The target was a 3-hydroxyacyl-ACP dehydratase FabZ family protein from Crossiella equi.

Target sequence: MRGRVRLVSATEKDGGGGTAVATMRVAEDEPVFAGHYPNFPIFPGVCLIDAADQSARAVSAERNQVLRAVEKARFLGAVLPGDDLEITLDWTRQDNTWRYSAAVRSPRGEAAKIQLRYTEEPGQ

Starting nanobody, numbered sequentially along the chain: QVQLQESGGGLVQAGGSLRLSCAASGNISNIRAMGWYRQAPGKEREFVASILSDGFEKYADSVKGRFTISRDNAKNTVYLQMNSLKPEDTAVYYCAVNLYRRGSPTSTYRYWGQGTQVTVSS

Predicted complex (target, then binder):
């Protein structure tokens, strides 16, 4: 995936939870469309998971978080070349564990719901 | 090595303002984020604000609207403008810098400053 997410807003609550919004343009020339699928290009679900992970990593840049699991991934609508995506993040912290819920929306509505779990590694 | 030099702390009355500075030097070519944390006695160190290399700002809910983070890229210096200070803002404020690990696009090192005391009296 060549697309980059861009953070629009983020707020962190006491205790380490928070909310954020990110956007991403799905470029019409994404290489994956050549194989997925000829004559009917659809942005793959794994690329939506990657977009969610990029968003969570961007909003947590001041923490050294490591992805441990994709706990849920539900794909609810197709994402097409040229789509502008809105990715809404909501996360909670419990001890050293951070869980992010990502809702991905396309111009046609809800496209995916993805849940990611991270732990923080010690810094130098 | 990375060196962080904090300044600007002190004693101020409630409603007042302070500006914290933190200059980063050393091997700092791959900065991912710069930010501020604070720790009051007997409490866990908590996030205050951060600024990413592209300029995106993030704030703790408790300081949003009162504090402003900014960065001077030429000086590798991060600032925290603290307005409308309250006694509950009293803490040691720590500068932090996250750098990408060599050869890794996803892992970082975090370096901490020594801290600067901010005391807000009623």
């Amino acid at each position: 995936m060549r697309g980059r997410v861009r953070l629009v807003s983020a707020t962190e609550k006491d205790g380490g939870g928070g909310t954020a919004v990110a956007t991403m343009r799905v470029a019409e020339d994404e290489p994956v469309f050549a194989g997925h699928y000829p004559n009917f290009p659809i942005f793959p679900g794994v690329c939506l998971i990657d977009a969610a992970d990029q968003s969570a990593r961007a909003v947590s840049a001041e923490r050294n978080q490591v992805l441990r699991a994709v706990e849920k991934a539900r794909f609810l609508g197709a994402v097409l070349p040229g789509d502008d995506l809105e990715i809404t993040l909501d996360w909670t912290r419990q001890d050293n564990t951070w869980r992010y819920s990502a809702a991905v929306r396309s111009p046609r509505g809800e496209a995916a719901k993805i849940q990611l779990r991270y732990t923080e590694e010690p810094g130098q | 090595q990375v060196q962080l030099q904090e300044s600007g702390g002190g004693l101020v009355q409630a409603g007042g303002s302070l500006r914290l500075s933190c200059a980063a030097s050393g091997n700092i070519s791959n900065i991912r984020a710069m930010g501020w944390y604070r720790q009051a006695p007997g409490k866990e160190r908590e996030f205050v604000a951060s600024i990413l290399s592209d300029g995106f700002e993030k704030y703790a809910d408790s300081v949003k609207g009162r504090f402003t983070i900014s960065r001077d890229n030429a000086k590798n210096t991060v600032y925290l403008q603290m307005n409308s200070l309250k006694p509950e803002d009293t803490a040691v404020y720590y500068c932090a810098v996250n750098l990408y690990r060599r050869g890794s696009p996803t892992s970082t090192y975090r370096y901490w400053g020594q801290g600067t005391q901010v005391t807000v009296s009623s």

Every structure and every effect on binding described here came from computation, and none was measured.

## Step 1: positions 59, 101 and 110

Alanine in place of the binder's Tyr59, serine in place of Arg101 and threonine in place of Arg110 were together predicted to be strongly deleterious. The variant could not be placed reliably on the target. Tyr59 had paired backbone to backbone with target Glu12, and Arg101 had only grazed target Asn64. Arg110 had hydrogen-bonded to the backbone of target Glu62 and formed a salt bridge with target Glu120. Its loss was a plausible cause, though not an isolated one, and the starting design remained the baseline.

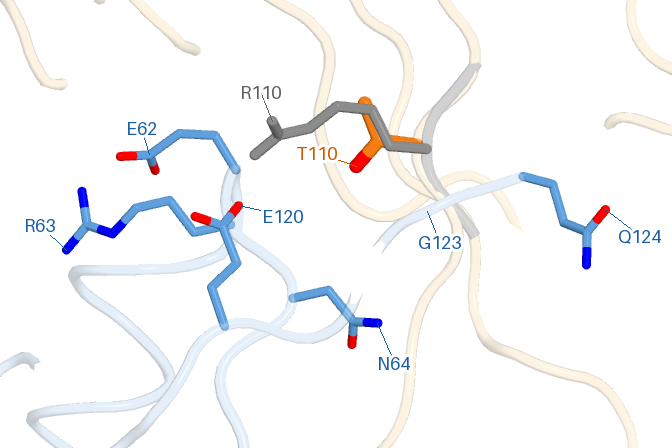
Threonine (orange) in place of Arg110 (gray), laid onto the earlier pose, with target residues in blue, including Glu62 and Glu120. Only one of the repeated predictions is pictured each time, with dashes for its possible hydrogen bonds; only those that persist from model to model count as bonds in the text.

## Step 2: position 31

Phenylalanine in place of Ile31, in CDR1, was predicted to be beneficial and entered the baseline. Neither side chain touched the target consistently. Elsewhere, binder Lys58 gained packing against target Glu12, but the contacts did not readily explain the improvement.

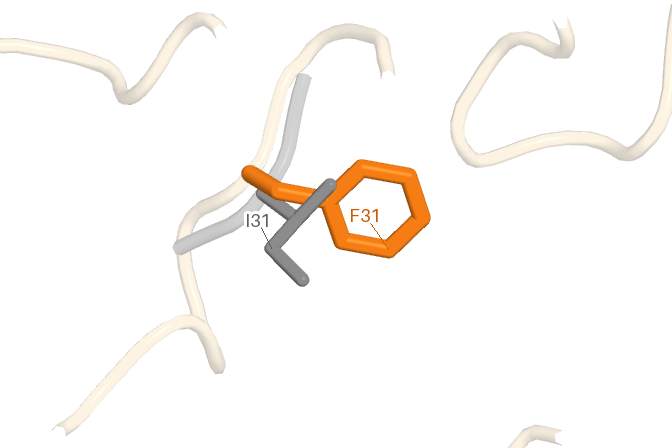
Phenylalanine in place of Ile31, with no target residue near enough to be drawn.

## Step 3: position 52

With glutamine in place of Leu52, in CDR2, the predicted effect was strongly beneficial, and the change was kept. Leucine had simply rested against target Ala61. Glutamine preserved that contact and added a hydrogen bond to the backbone of Ala58, in a target helix. Its amide probably satisfied a main-chain group that a hydrocarbon could not.

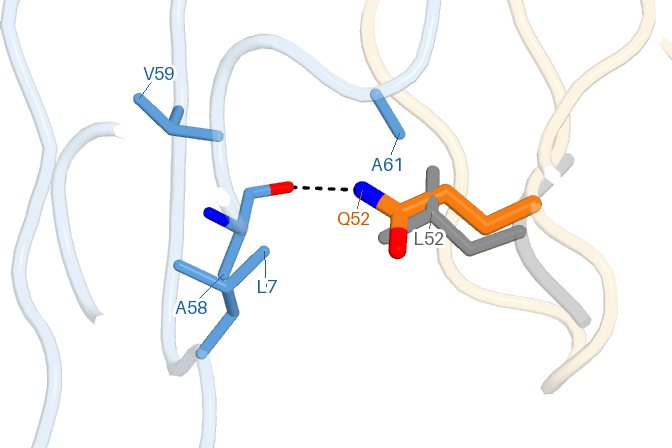
Glutamine in place of Leu52, with target Leu7, Ala58, Val59 and Ala61.

## Step 4: position 109

Histidine in place of Tyr109, in CDR3, was predicted to be deleterious and was dropped. Tyrosine had lain against Gly123 and Gln124 at the end of the target chain. Histidine still met Gln124 but traded the packing on Gly123 for a hydrogen bond to its backbone. Such a bond to a probably mobile terminus may have been worth little.

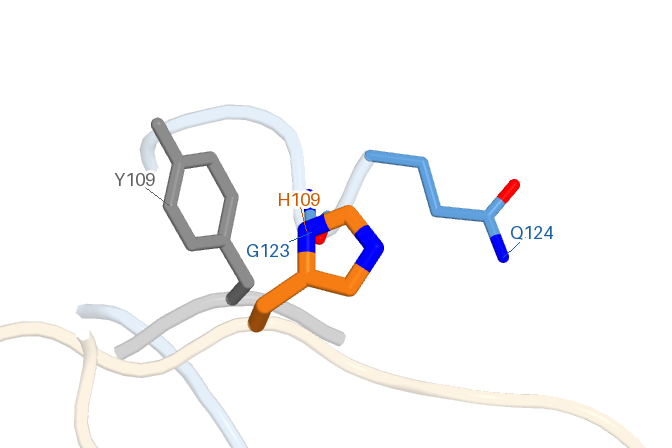
Histidine in place of Tyr109, beside target Gly123 and Gln124.

## Step 5: position 33

The prediction for threonine in place of Ala33, in CDR1, was strongly deleterious. Alanine had sat against Ala61 and Glu62 in a target loop, and the variant had no dependable binding geometry. A branched side chain may have been hard to accommodate in this version of the interface, and the baseline kept alanine.

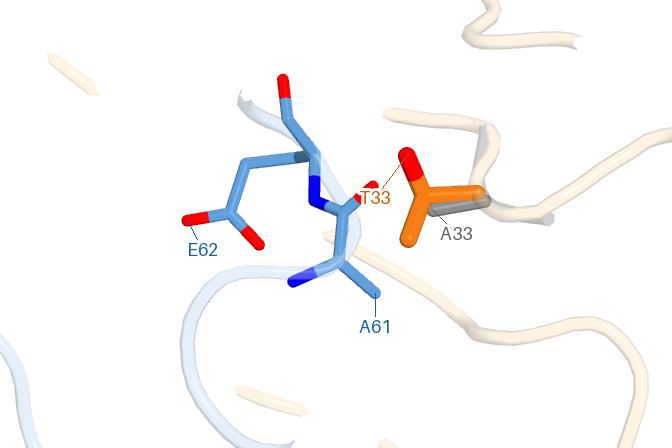
Threonine in place of Ala33, laid onto the earlier pose beside target Ala61 and Glu62.

## Step 6: positions 32, 104 and 109

Lysine in place of Arg32, asparagine in place of Ser104 and glutamate in place of Tyr109 were predicted to be strongly deleterious as a set, and none was kept. Lysine retained arginine's contact with target Ala61 but not its hydrogen bond to the backbone of target Arg57. Glu109 gave up the tyrosine's contacts with the target's tail, while position 104 had no stable contact either way. The cost could not be assigned to one change.

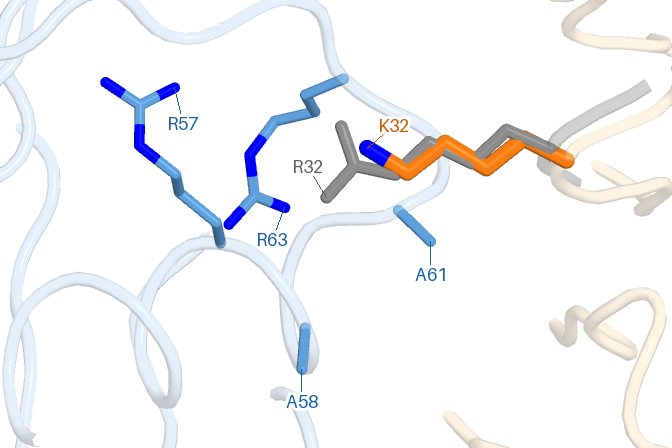
Lysine in place of Arg32, with target Arg57, Ala58, Ala61 and Arg63.

## Step 7: position 56

Valine in place of Phe56, in CDR2, was predicted to be strongly deleterious. The ring had stretched along a target strand, covering Leu7, Ser9 and Ala10, whereas valine reached only Leu7. Hydrophobicity without that breadth seemed insufficient, and phenylalanine stayed.

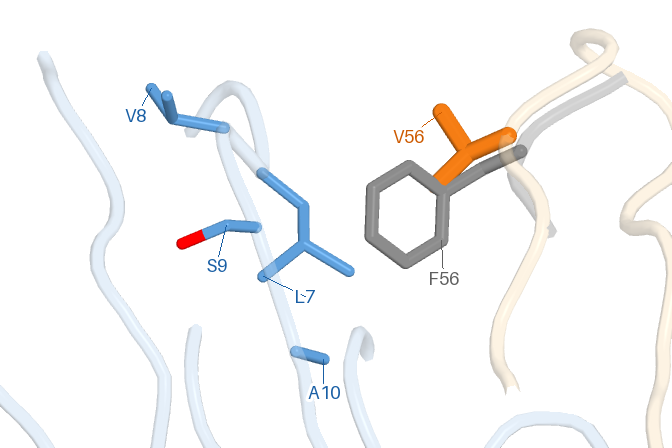
Valine in place of Phe56, against target Leu7 through Ala10.

## Step 8: position 107

Glutamate in place of Ser107, in CDR3, came out as neutral in the prediction and was not adopted. Both residues merely brushed target Asn64, so the new charge apparently had little to gain or disturb.

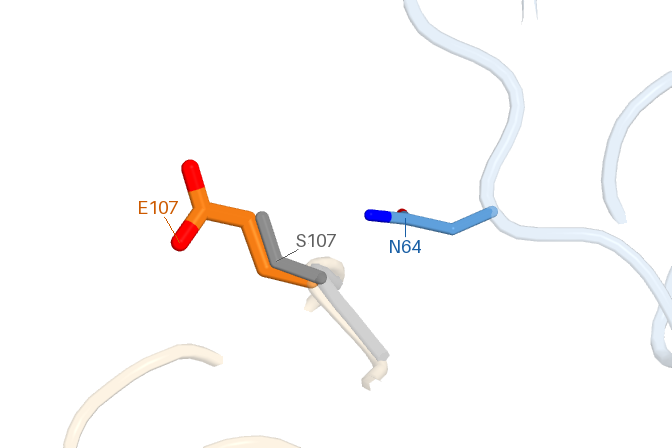
Glutamate in place of Ser107, near target Asn64.

## Step 9: position 56

For isoleucine in place of Phe56, the predicted effect was strongly deleterious, leaving the baseline unchanged. The ring's contacts with target Leu7, Ser9 and Ala10 gave way to a complex that could not be modelled with confidence. Taken with valine, this suggested that the strand suited a broad, flat ring better than a branched aliphatic group.

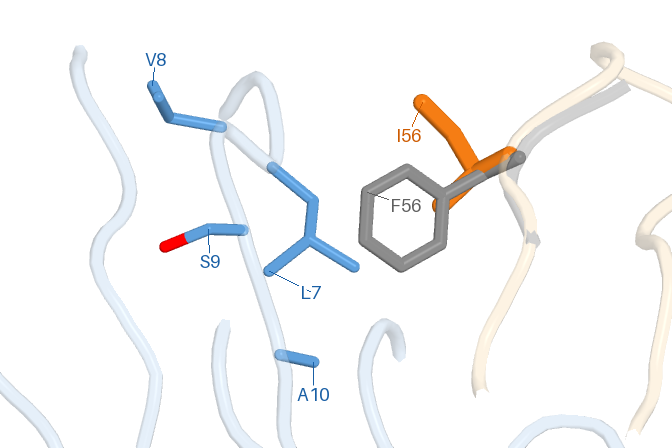
Isoleucine in place of Phe56, with target Leu7 through Ala10.

## Step 10: positions 32, 98 and 110

Valine in place of Arg32, tryptophan in place of Asn98 and tyrosine in place of Arg110 made a combination predicted to be strongly deleterious, and it was discarded. No reliable arrangement emerged. Arg32 had bonded to the backbone of target Arg57, and both Asn98 and Arg110 to that of target Glu62. Replacing these polar groups with greasier ones probably undermined the hold on that region, though their separate shares were unknown.

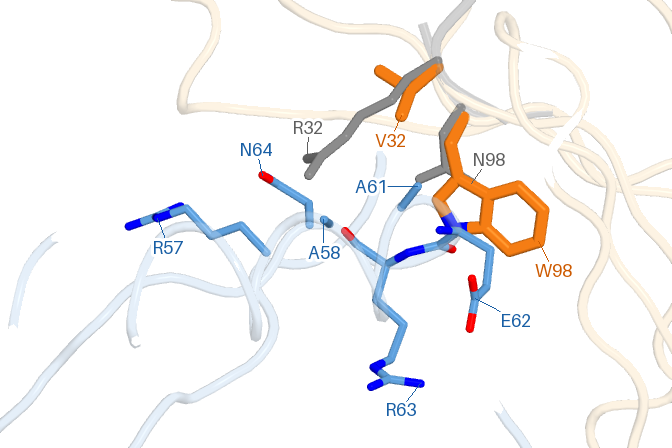
Valine in place of Arg32 and tryptophan in place of Asn98, laid onto the earlier pose near target Arg57, Ala61 and Glu62.

## Step 11: position 32

On its own, isoleucine in place of Arg32, in CDR1, was predicted to be strongly deleterious. Arginine had lain against target Ala61 while reaching the backbone of target Arg57; with isoleucine, the binder's placement became uncertain. A shorter, nonpolar side chain presumably could not reproduce that reach and polar tip, so arginine was retained.

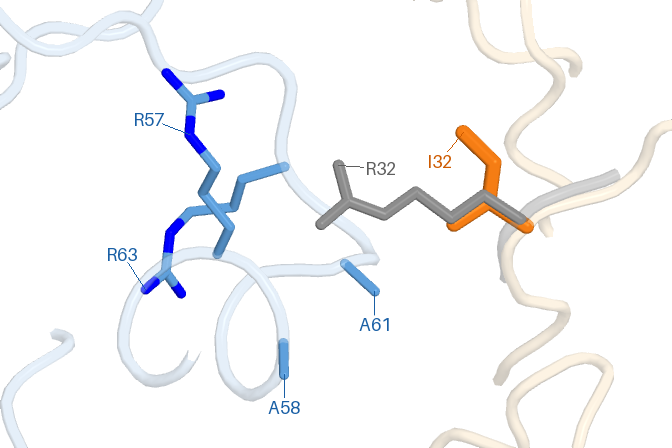
Isoleucine in place of Arg32, with target Arg57, Ala58, Ala61 and Arg63.

## Step 12: position 33

Phenylalanine in place of Ala33 was predicted to be strongly deleterious and was not carried forward. The model offered no trustworthy complex. Where a methyl group had fitted against target Ala61 and Glu62, there was probably too little room for a ring.

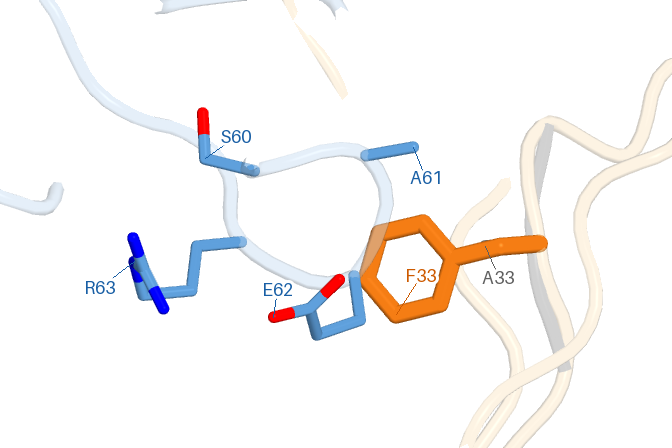
Phenylalanine in place of Ala33, laid onto the earlier pose beside target Ser60 through Arg63.

## Step 13: positions 33, 57 and 109

Threonine in place of Ala33, leucine in place of Glu57 and glutamate in place of Tyr109 were jointly predicted to be beneficial, and all three entered the baseline. Thr33 touched target Ala61 but, unlike alanine, not Glu62. Binder position 57 had no persistent contact before or after, and Glu109 only skimmed target Gln124.

The surrounding contacts shifted too. Binder Ser50 gained a hydrogen bond to target Glu62, and binder Thr108 one to target Asn64. Meanwhile Arg32 lost its bond to target Arg57, and the binder's Phe47 and Gln52 came away from target Glu62 and Ala61, respectively. Threonine had fared badly alone and Glu109 had been part of an unfavorable set, so context evidently mattered, and no single change could take the credit.

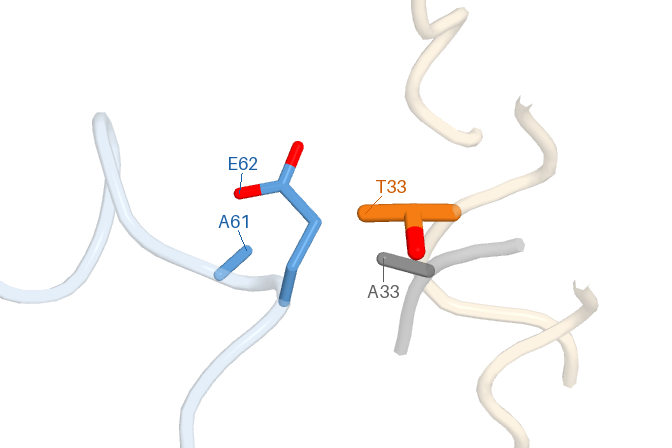
Threonine in place of Ala33, beside target Ala61 and Glu62.

## Step 14: position 110

A strongly deleterious effect was predicted for isoleucine in place of Arg110, in CDR3, and arginine stayed. It had lain along target Glu62 and hydrogen-bonded to its backbone, whereas isoleucine scarcely reached it. Binder Phe47 and Ser50 gained packing against that glutamate, but binder Lys58 now lay near the like-charged target Arg63. The missing hydrogen bond and that repulsion may both have contributed.

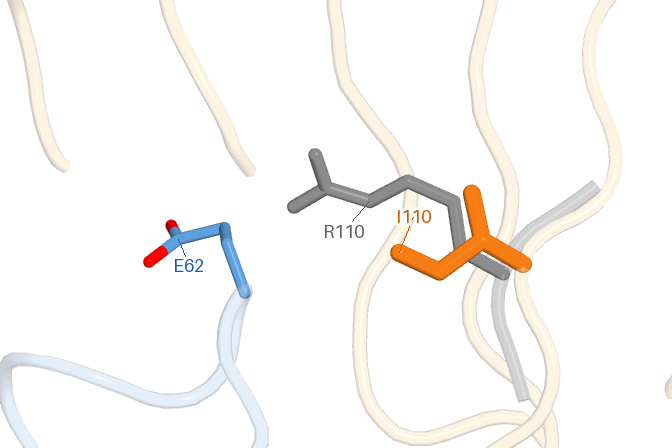
Isoleucine in place of Arg110, beside target Glu62.

## Step 15: position 32

Histidine in place of Arg32 was predicted to be strongly deleterious and was set aside. The variant's position on the target was poorly defined. In this baseline arginine's only steady contact was with target Ala61, so the earlier bond to target Arg57 could not be the whole reason it mattered. Its length or charge may have counted, but the contacts did not settle this.

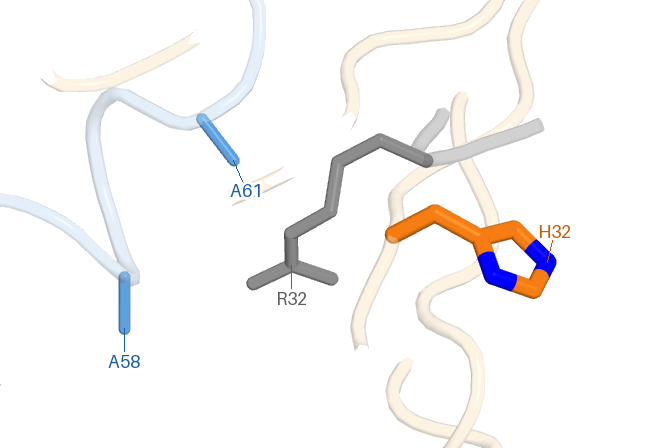
Histidine in place of Arg32, near target Ala58 and Ala61.

## Step 16: positions 33, 52 and 101

Together, isoleucine in place of Thr33, tyrosine in place of Gln52 and tyrosine in place of Arg101 were predicted to be strongly deleterious, so the baseline stood. Ile33 reached target Glu62 as well as Ala61. Tyr52 kept the bond to the backbone of target Ala58, added one to that of Val59 and touched Leu7, while Tyr101 added a hydrogen bond to the existing contact with target Gln124. Binder Lys58 and Asn98 also gained packing, but Ser50 lost its bond to target Glu62. Crowding around that glutamate may have outweighed the gains, although the changes could not be separated.

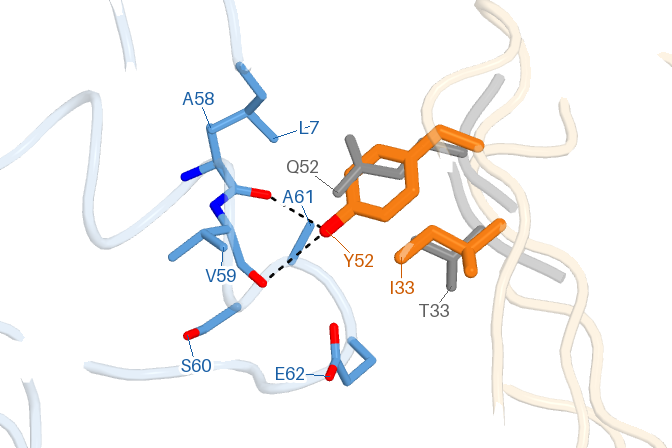
Tyrosine in place of Gln52 and isoleucine in place of Thr33, with target Leu7 and Ala58 through Glu62.

## Step 17: position 110

Tyrosine in place of Arg110, as a single change, was predicted to be strongly deleterious and was not kept. Arginine's packing and hydrogen bond at target Glu62 gave way to an unresolved binding mode. As with isoleucine, the likely shortfall was the long, flexible, positively charged side chain, which a rigid phenol could not mimic.

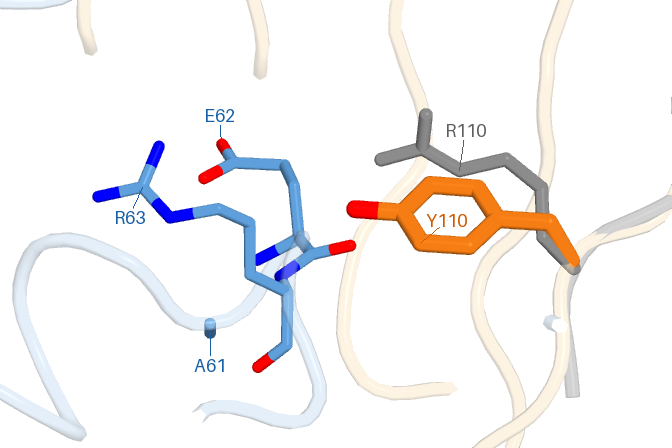
Tyrosine in place of Arg110, laid onto the earlier pose beside target Ala61, Glu62 and Arg63.

## The final design and the target's preferences

The best design was the baseline from step 13, carrying Phe31, Thr33, Gln52, Leu57 and Glu109. It was predicted to bind far better than the start, with a confidently modelled interface.

Final sequence: QVQLQESGGGLVQAGGSLRLSCAASGNISNFRTMGWYRQAPGKEREFVASIQSDGFLKYADSVKGRFTISRDNAKNTVYLQMNSLKPEDTAVYYCAVNLYRRGSPTSTERYWGQGTQVTVSS

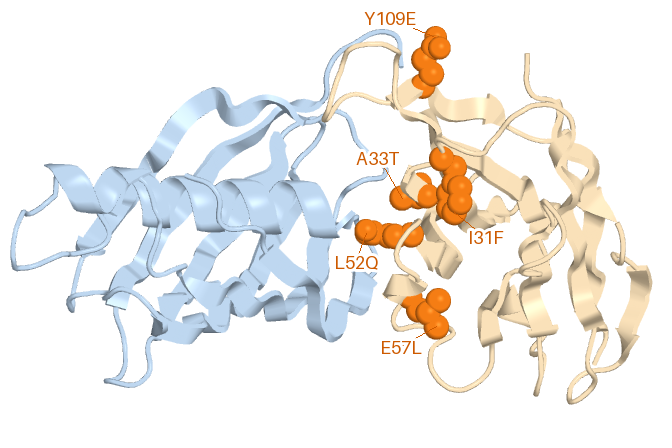
The final complex, with the target in pale blue, the binder in pale orange and side chains that differ from the start as orange spheres.

The predictions favored polar partners around the target's helix and adjoining loop. Binder Arg110 and Asn98 bonded to the backbone of target Glu62, with Ser50 and Lys58 also engaging that glutamate, while binder Gln52 reached the backbone of target Ala58. Beside target Ala61, arginine was preferred at binder position 32 and a small residue at 33, with threonine acceptable only alongside other changes.

Along the target strand from Leu7 to Ala10, the models favored an aromatic ring at binder position 56. Binder Lys58, Tyr59 and Asp61 held target Glu12, and binder Glu44 paired with target Arg93, although none was tested alone.

The predictions argued against replacing Arg32 or Arg110, putting a branched aliphatic residue at 56, or placing a ring at 33. Extra contacts, including hydrogen bonds to the target's tail, did not by themselves mean better predicted binding.